User: What surface does this minibinder cover on its target, the HigA family addiction module antidote protein from Dyella telluris?

Target: MRLTLAPPPAPPPVLLHPRLQIDTATRLRSPGVVLRDDFMRPNSVSANELARRSGIPAWHIRCVLVGAPIHAEEAWRLADALNTSALYWLLLQARYDLDQVMRSNSRGVRGVE

Starting binder: SSNLKLSDLDFDDDEDREFAESAFGAAEAGHKDLIRFAIKRISEKYPGNPEFRKLKKYLESQL

Model: It covers a helical stretch bearing target Trp59, His60 and Val66, and the adjoining loop at Gly67 and Ala68. Binder Ser22, Ala26, Ala29, His31 and Leu34 gather around Trp59, while binder Phe37 and Arg41 lie toward Val66. All structures and binding effects here are computed predictions, with none measured in a laboratory. Each design is compared with the template, meaning the best design so far.

User: What does F37Y in the binder's second helix do?

Model: Computed binding goes down sharply. Binder Phe37 rests against target Val66, Gly67 and Ala68, but with tyrosine no reliable complex is predicted. The added hydroxyl may be costly to bury without a hydrogen-bond partner.

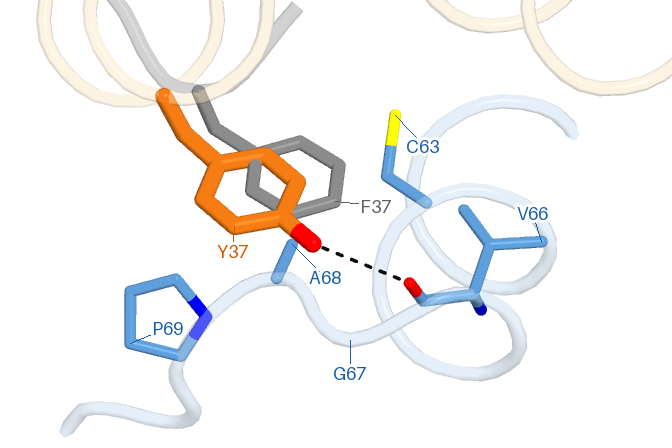
F37Y beside target Cys63 and Val66 to Pro69, with the old side chain gray, the new one orange and target residues blue. Only one of the repeated predictions is pictured each time, with dashes for its possible hydrogen bonds; the text follows the consensus of the predictions, so the two can differ.

User: And R41Y, a turn further along?

Model: Predicted binding is essentially unchanged, so the template stays. Both arginine and tyrosine lean on target Val66, suggesting that this contact needs no positive charge.

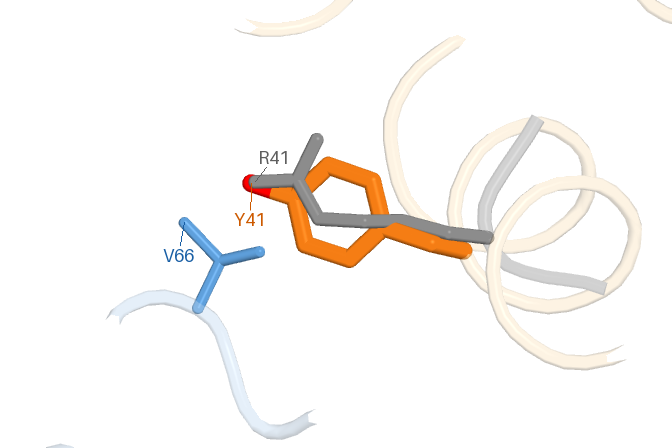
R41Y beside target Val66.

User: What about L34F, also in the second helix?

Model: This design is expected to be a much weaker binder. Binder Leu34 sits against target Trp59 and His60, whereas phenylalanine leaves the binder's placement uncertain. A rigid ring may be too large for that space.

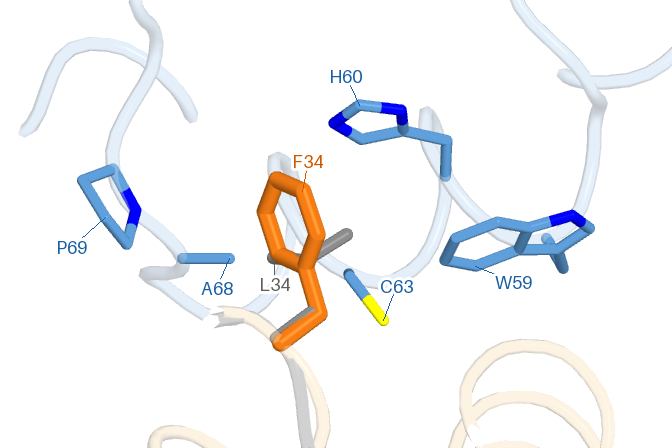
L34F among target Trp59, His60, Cys63, Ala68 and Pro69.

User: And L34K at the same position?

Model: Predicted binding is greatly reduced. Leucine's contacts with target Trp59 and His60 give way to no dependable arrangement. Lysine is longer and charged, and may be hard to accommodate away from water.

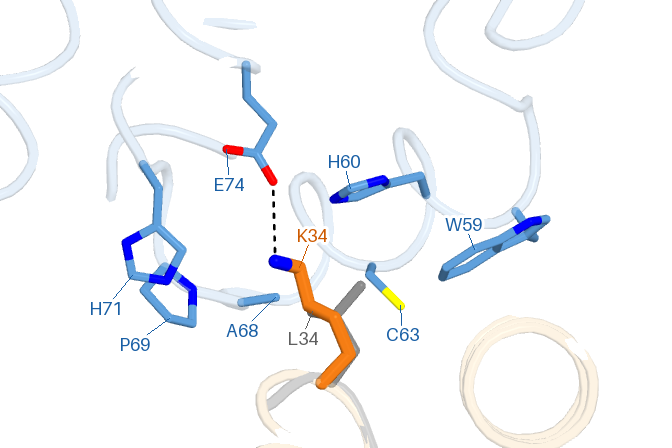
L34K with nearby target residues, including Trp59, His60 and Glu74.

User: How does A29L in the first helix fare?

Model: Computed binding goes down steeply. The methyl group of binder Ala29 touches target Trp59, and with leucine the complex cannot be modelled confidently. The extra bulk probably holds the helix away from the ring.

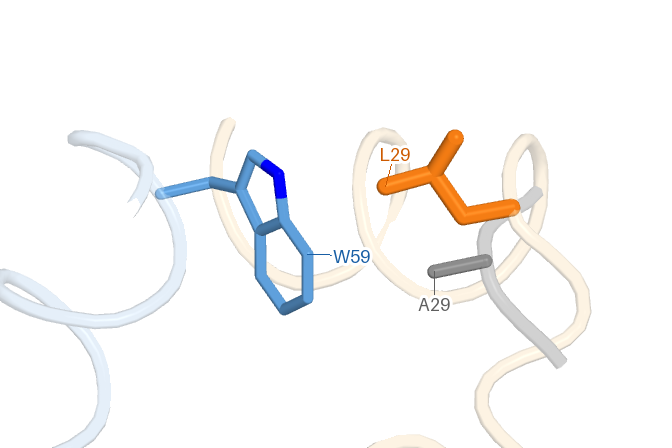
A29L next to target Trp59.

User: What happens with F37W?

Model: Predicted binding is improved, and this design becomes the template. Binder Trp37 keeps phenylalanine's contacts with target Val66, Gly67 and Ala68, adds Cys63 and Pro69, and hydrogen-bonds to the Gly67 backbone. Its broader ring system seems to suit the loop, with a donor placed differently from tyrosine's hydroxyl.

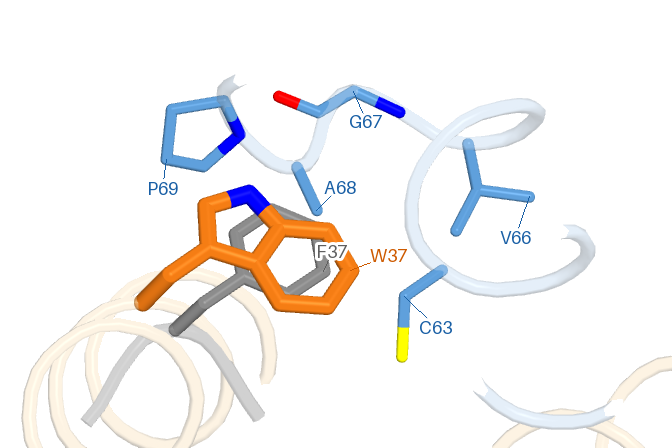
F37W alongside target Cys63 and Val66 to Pro69.

User: What does E18A in the first helix do?

Model: The design is expected to be a weaker binder. In this template, binder Glu18 forms a salt bridge with target Arg62, while alanine makes no lasting contact. Losing the charge pairing is the likely cost.

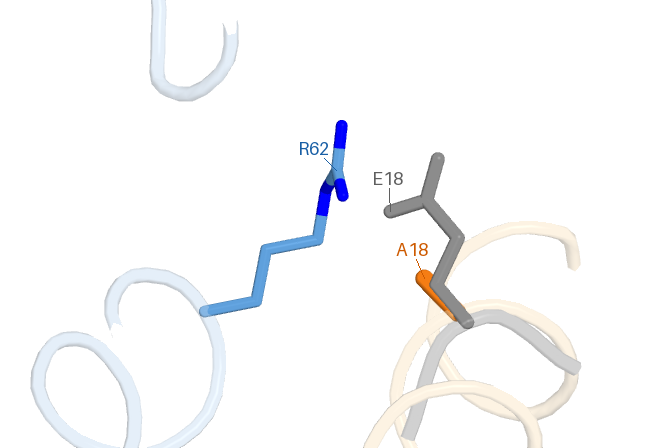
E18A near target Arg62.

User: And S22A, one turn along?

Model: Computed binding goes up markedly, so the mutation joins F37W in the template. Binder Ser22 touches target Trp59 and hydrogen-bonds to its backbone, whereas Ala22 nestles against Arg62 and Cys63. Alanine favors helices and is easier to bury, which may let the binder settle differently.

Other contacts shift too. Binder Phe19 gains target Val66, and binder Leu34 gains Cys63. Binder Trp37 loses Cys63 and its hydrogen bond to Gly67, and binder Arg41 leaves Val66. Overall fit can apparently outweigh individual hydrogen bonds.

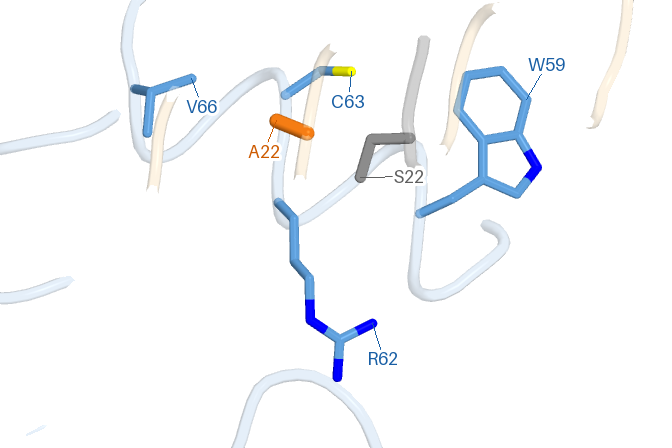
S22A with target Trp59, Arg62, Cys63 and Val66.

User: What does A29I do on this template?

Model: Predicted binding is severely reduced. Alanine's close approach to target Trp59 is replaced by an uncertain docking. Since leucine behaves likewise, there seems to be room only for a small side chain.

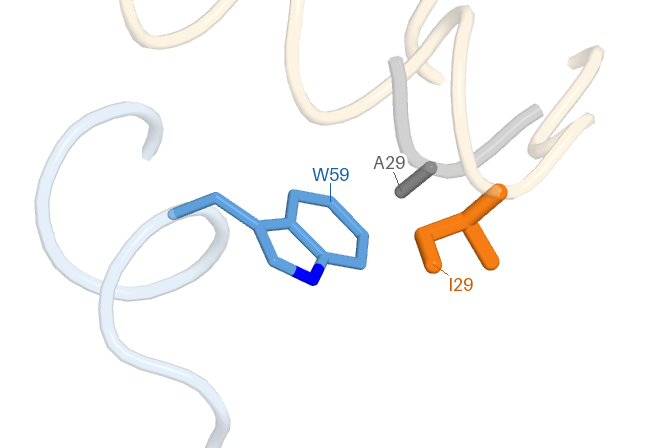
A29I next to target Trp59.

User: How about F52M in the third helix?

Model: Computed binding stays about level, and the mutation is not kept. Neither side chain engages the target consistently. Binder Phe19 loses its contact with target Val66, at no evident cost.

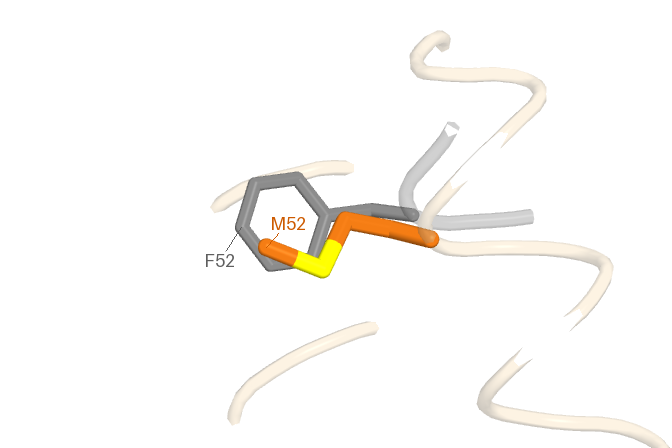
F52M, with no target residue close enough to be drawn.

User: What comes of W37L?

Model: Computed binding goes down. Binder Trp37 spans target Val66 to Pro69, but leucine only grazes Ala68 and Pro69, and binder Leu34 loses target His60. Leucine is probably too small to cover the loop.

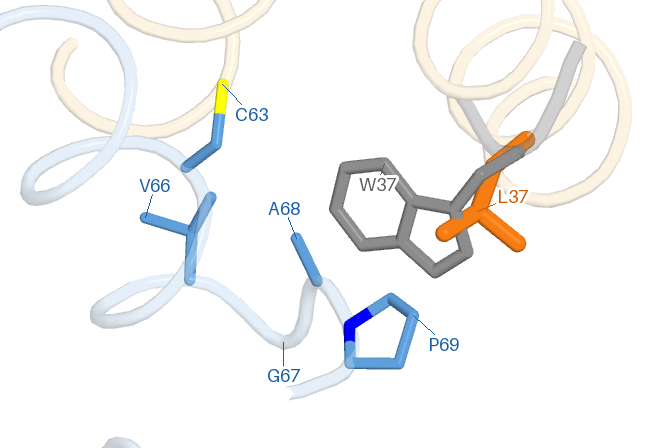
W37L alongside target Cys63 and Val66 to Pro69.

User: And H31Y, in the loop between the first two helices?

Model: This is expected to be a far weaker binder. Binder His31 lies against target Trp59; tyrosine touches both Trp59 and His60, while binder Phe19 loses target Val66. That same loss is tolerated with F52M, so the contacts do not explain the drop.

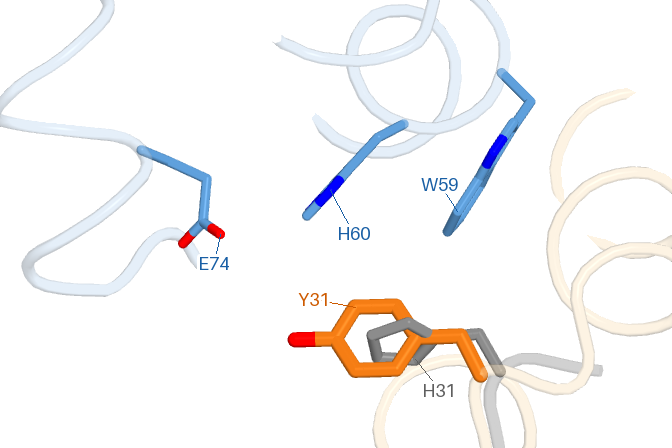
H31Y near target Trp59, His60 and Glu74.

User: What does A38F in the second helix do?

Model: The design is expected to be a stronger binder and becomes the template. Binder Ala38 has no persistent target contact, but phenylalanine reaches target Cys63 and Val66, plausibly filling a nonpolar gap. Val66 also gains binder Ala22 as a neighbor and loses binder Trp37.

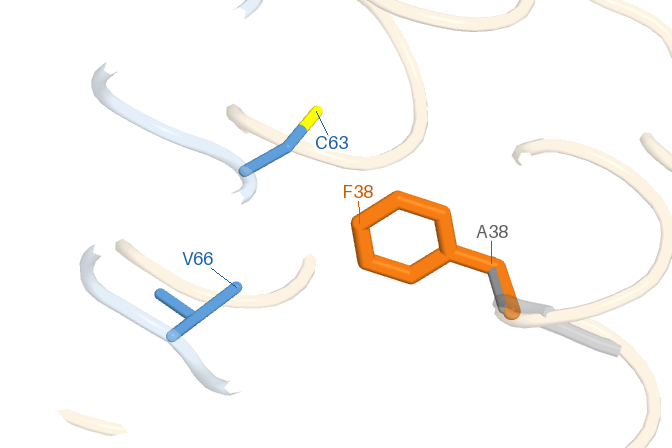
A38F beside target Cys63 and Val66.

User: How does F19M in the first helix compare?

Model: Predicted binding is about the same, so the template keeps Phe19. Both residues contact target Val66, and methionine's flexible nonpolar chain appears to stand in for the ring.

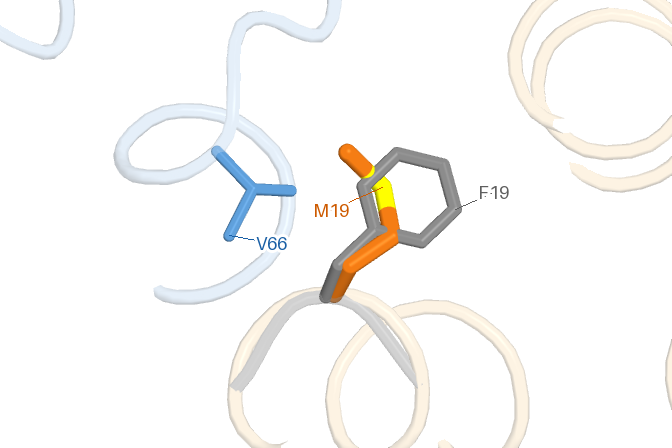
F19M beside target Val66.

User: What about L34I?

Model: Computed binding holds steady, and leucine stays. Isoleucine meets the same target residues, Trp59, His60 and Cys63, and binder Ala26 regains contact with Trp59. Its volume matches leucine's, which may explain the tolerance.

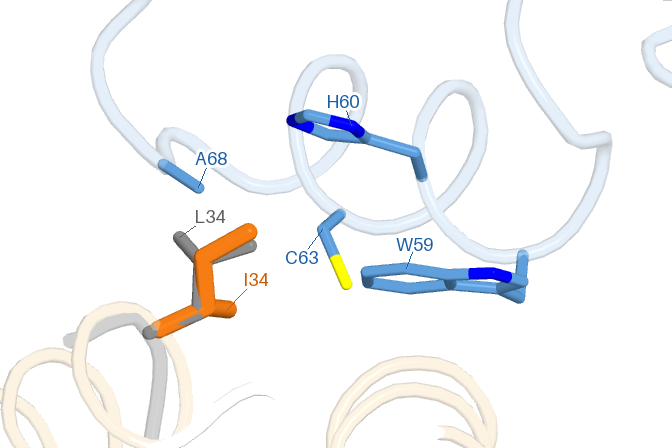
L34I among target Trp59, His60, Cys63 and Ala68.

User: And F38V?

Model: Predicted binding is greatly reduced. Valine loses phenylalanine's hold on target Cys63 and Val66, presumably because it is too short. Binder Ala22 also loses Val66, and binder Glu18 loses the salt bridge it makes with target Arg36 in this template. Renewed contacts of binder Ala26 with Trp59 and binder Trp37 with Val66 evidently do not compensate.

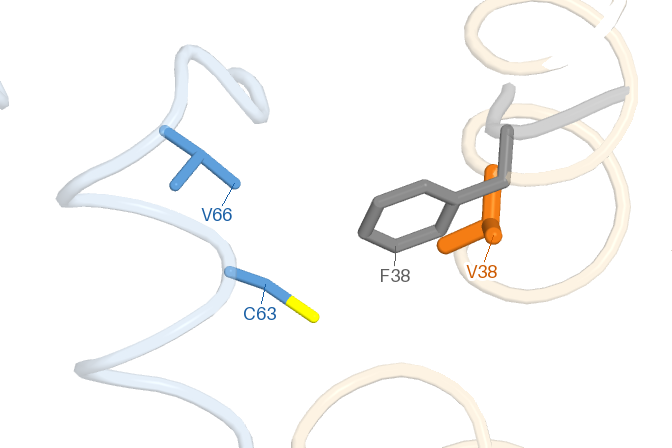
F38V beside target Cys63 and Val66.

User: What does E21D in the first helix change?

Model: Predicted binding is effectively unchanged, as is the template. Glutamate and the shorter aspartate carry the same charge, and each only brushes target Arg62. Binder Glu18 picks up target Val66 without apparent benefit.

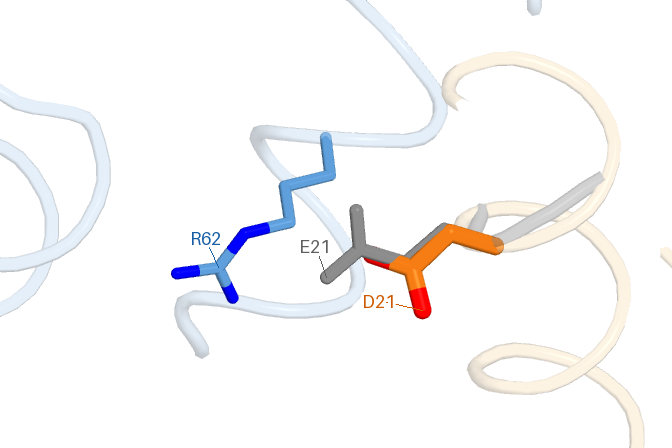
E21D near target Arg62.

User: And G25E in the same helix?

Model: Computed binding hardly moves, so glycine remains. Binder Gly25 skims target Trp59, whereas glutamate rests on it and forms a salt bridge with target Arg62. Binder Glu18 gains Val66, but binder Ala22 loses Arg62. The new pairing may merely offset that loss and the cost of shedding water.

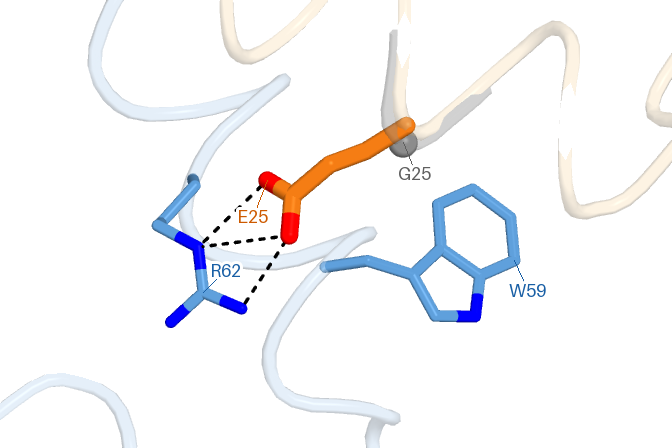
G25E with target Trp59 and Arg62.

User: How does L34N fare?

Model: Predicted binding is roughly unchanged, and the template retains leucine. Leucine's packing against target Trp59, His60 and Cys63 gives way to glancing contacts with those residues, Ala68 and Pro69. Asparagine is polar but compact, so size may matter more here than hydrophobicity, though the phenylalanine and lysine results come from an earlier template.

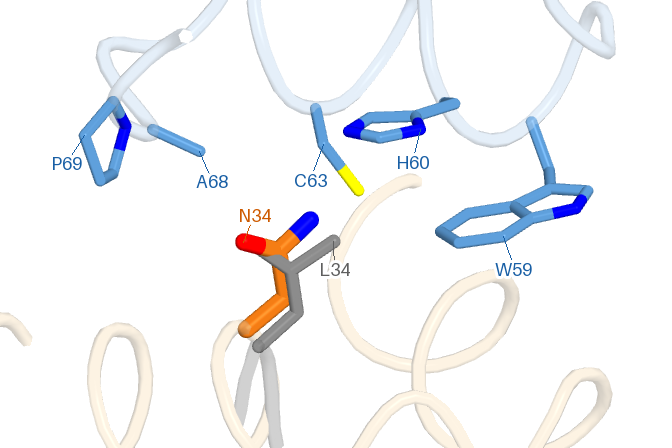
L34N among target Trp59, His60, Cys63, Ala68 and Pro69.

User: Which design is best overall?

Model: The one carrying S22A, F37W and A38F. It is expected to be a much stronger binder than the starting design, and its interface is predicted with confidence.

Its sequence is: SSNLKLSDLDFDDDEDREFAEAAFGAAEAGHKDLIRWFIKRISEKYPGNPEFRKLKKYLESQL

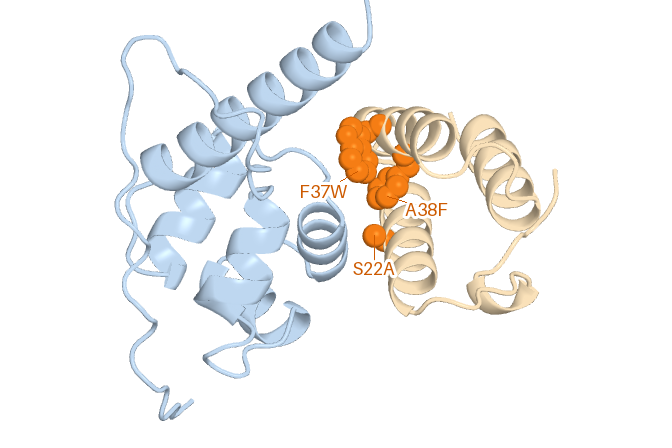
The whole final complex, with the target pale blue, the binder pale orange and the side chains from S22A, F37W and A38F as orange spheres.

User: What does this target want from a binder?

Model: The predictions favor small side chains where the binder's first helix approaches closely, and large aromatic ones reaching from the second. Binder Ala22 fits against target Arg62, Cys63 and Val66, and binder Ala29 against target Trp59. Binder Trp37 covers the target loop from Gly67 to Pro69, while binder Phe38 covers Cys63 and Val66.

Around these, they favor keeping binder His31 beside target Trp59, a medium-sized uncharged residue at binder position 34, and binder Glu18 paired with a target arginine, Arg36 in the final complex. Phenylalanine or methionine serves at binder position 19, against target Val66.

The binder changes to avoid, by these predictions, are added bulk at 29, tyrosine at 31, phenylalanine or lysine at 34, tyrosine or leucine at 37, a short side chain at 38, and loss of the acid at 18. Matching this surface's shape appears to count for more than adding polar contacts.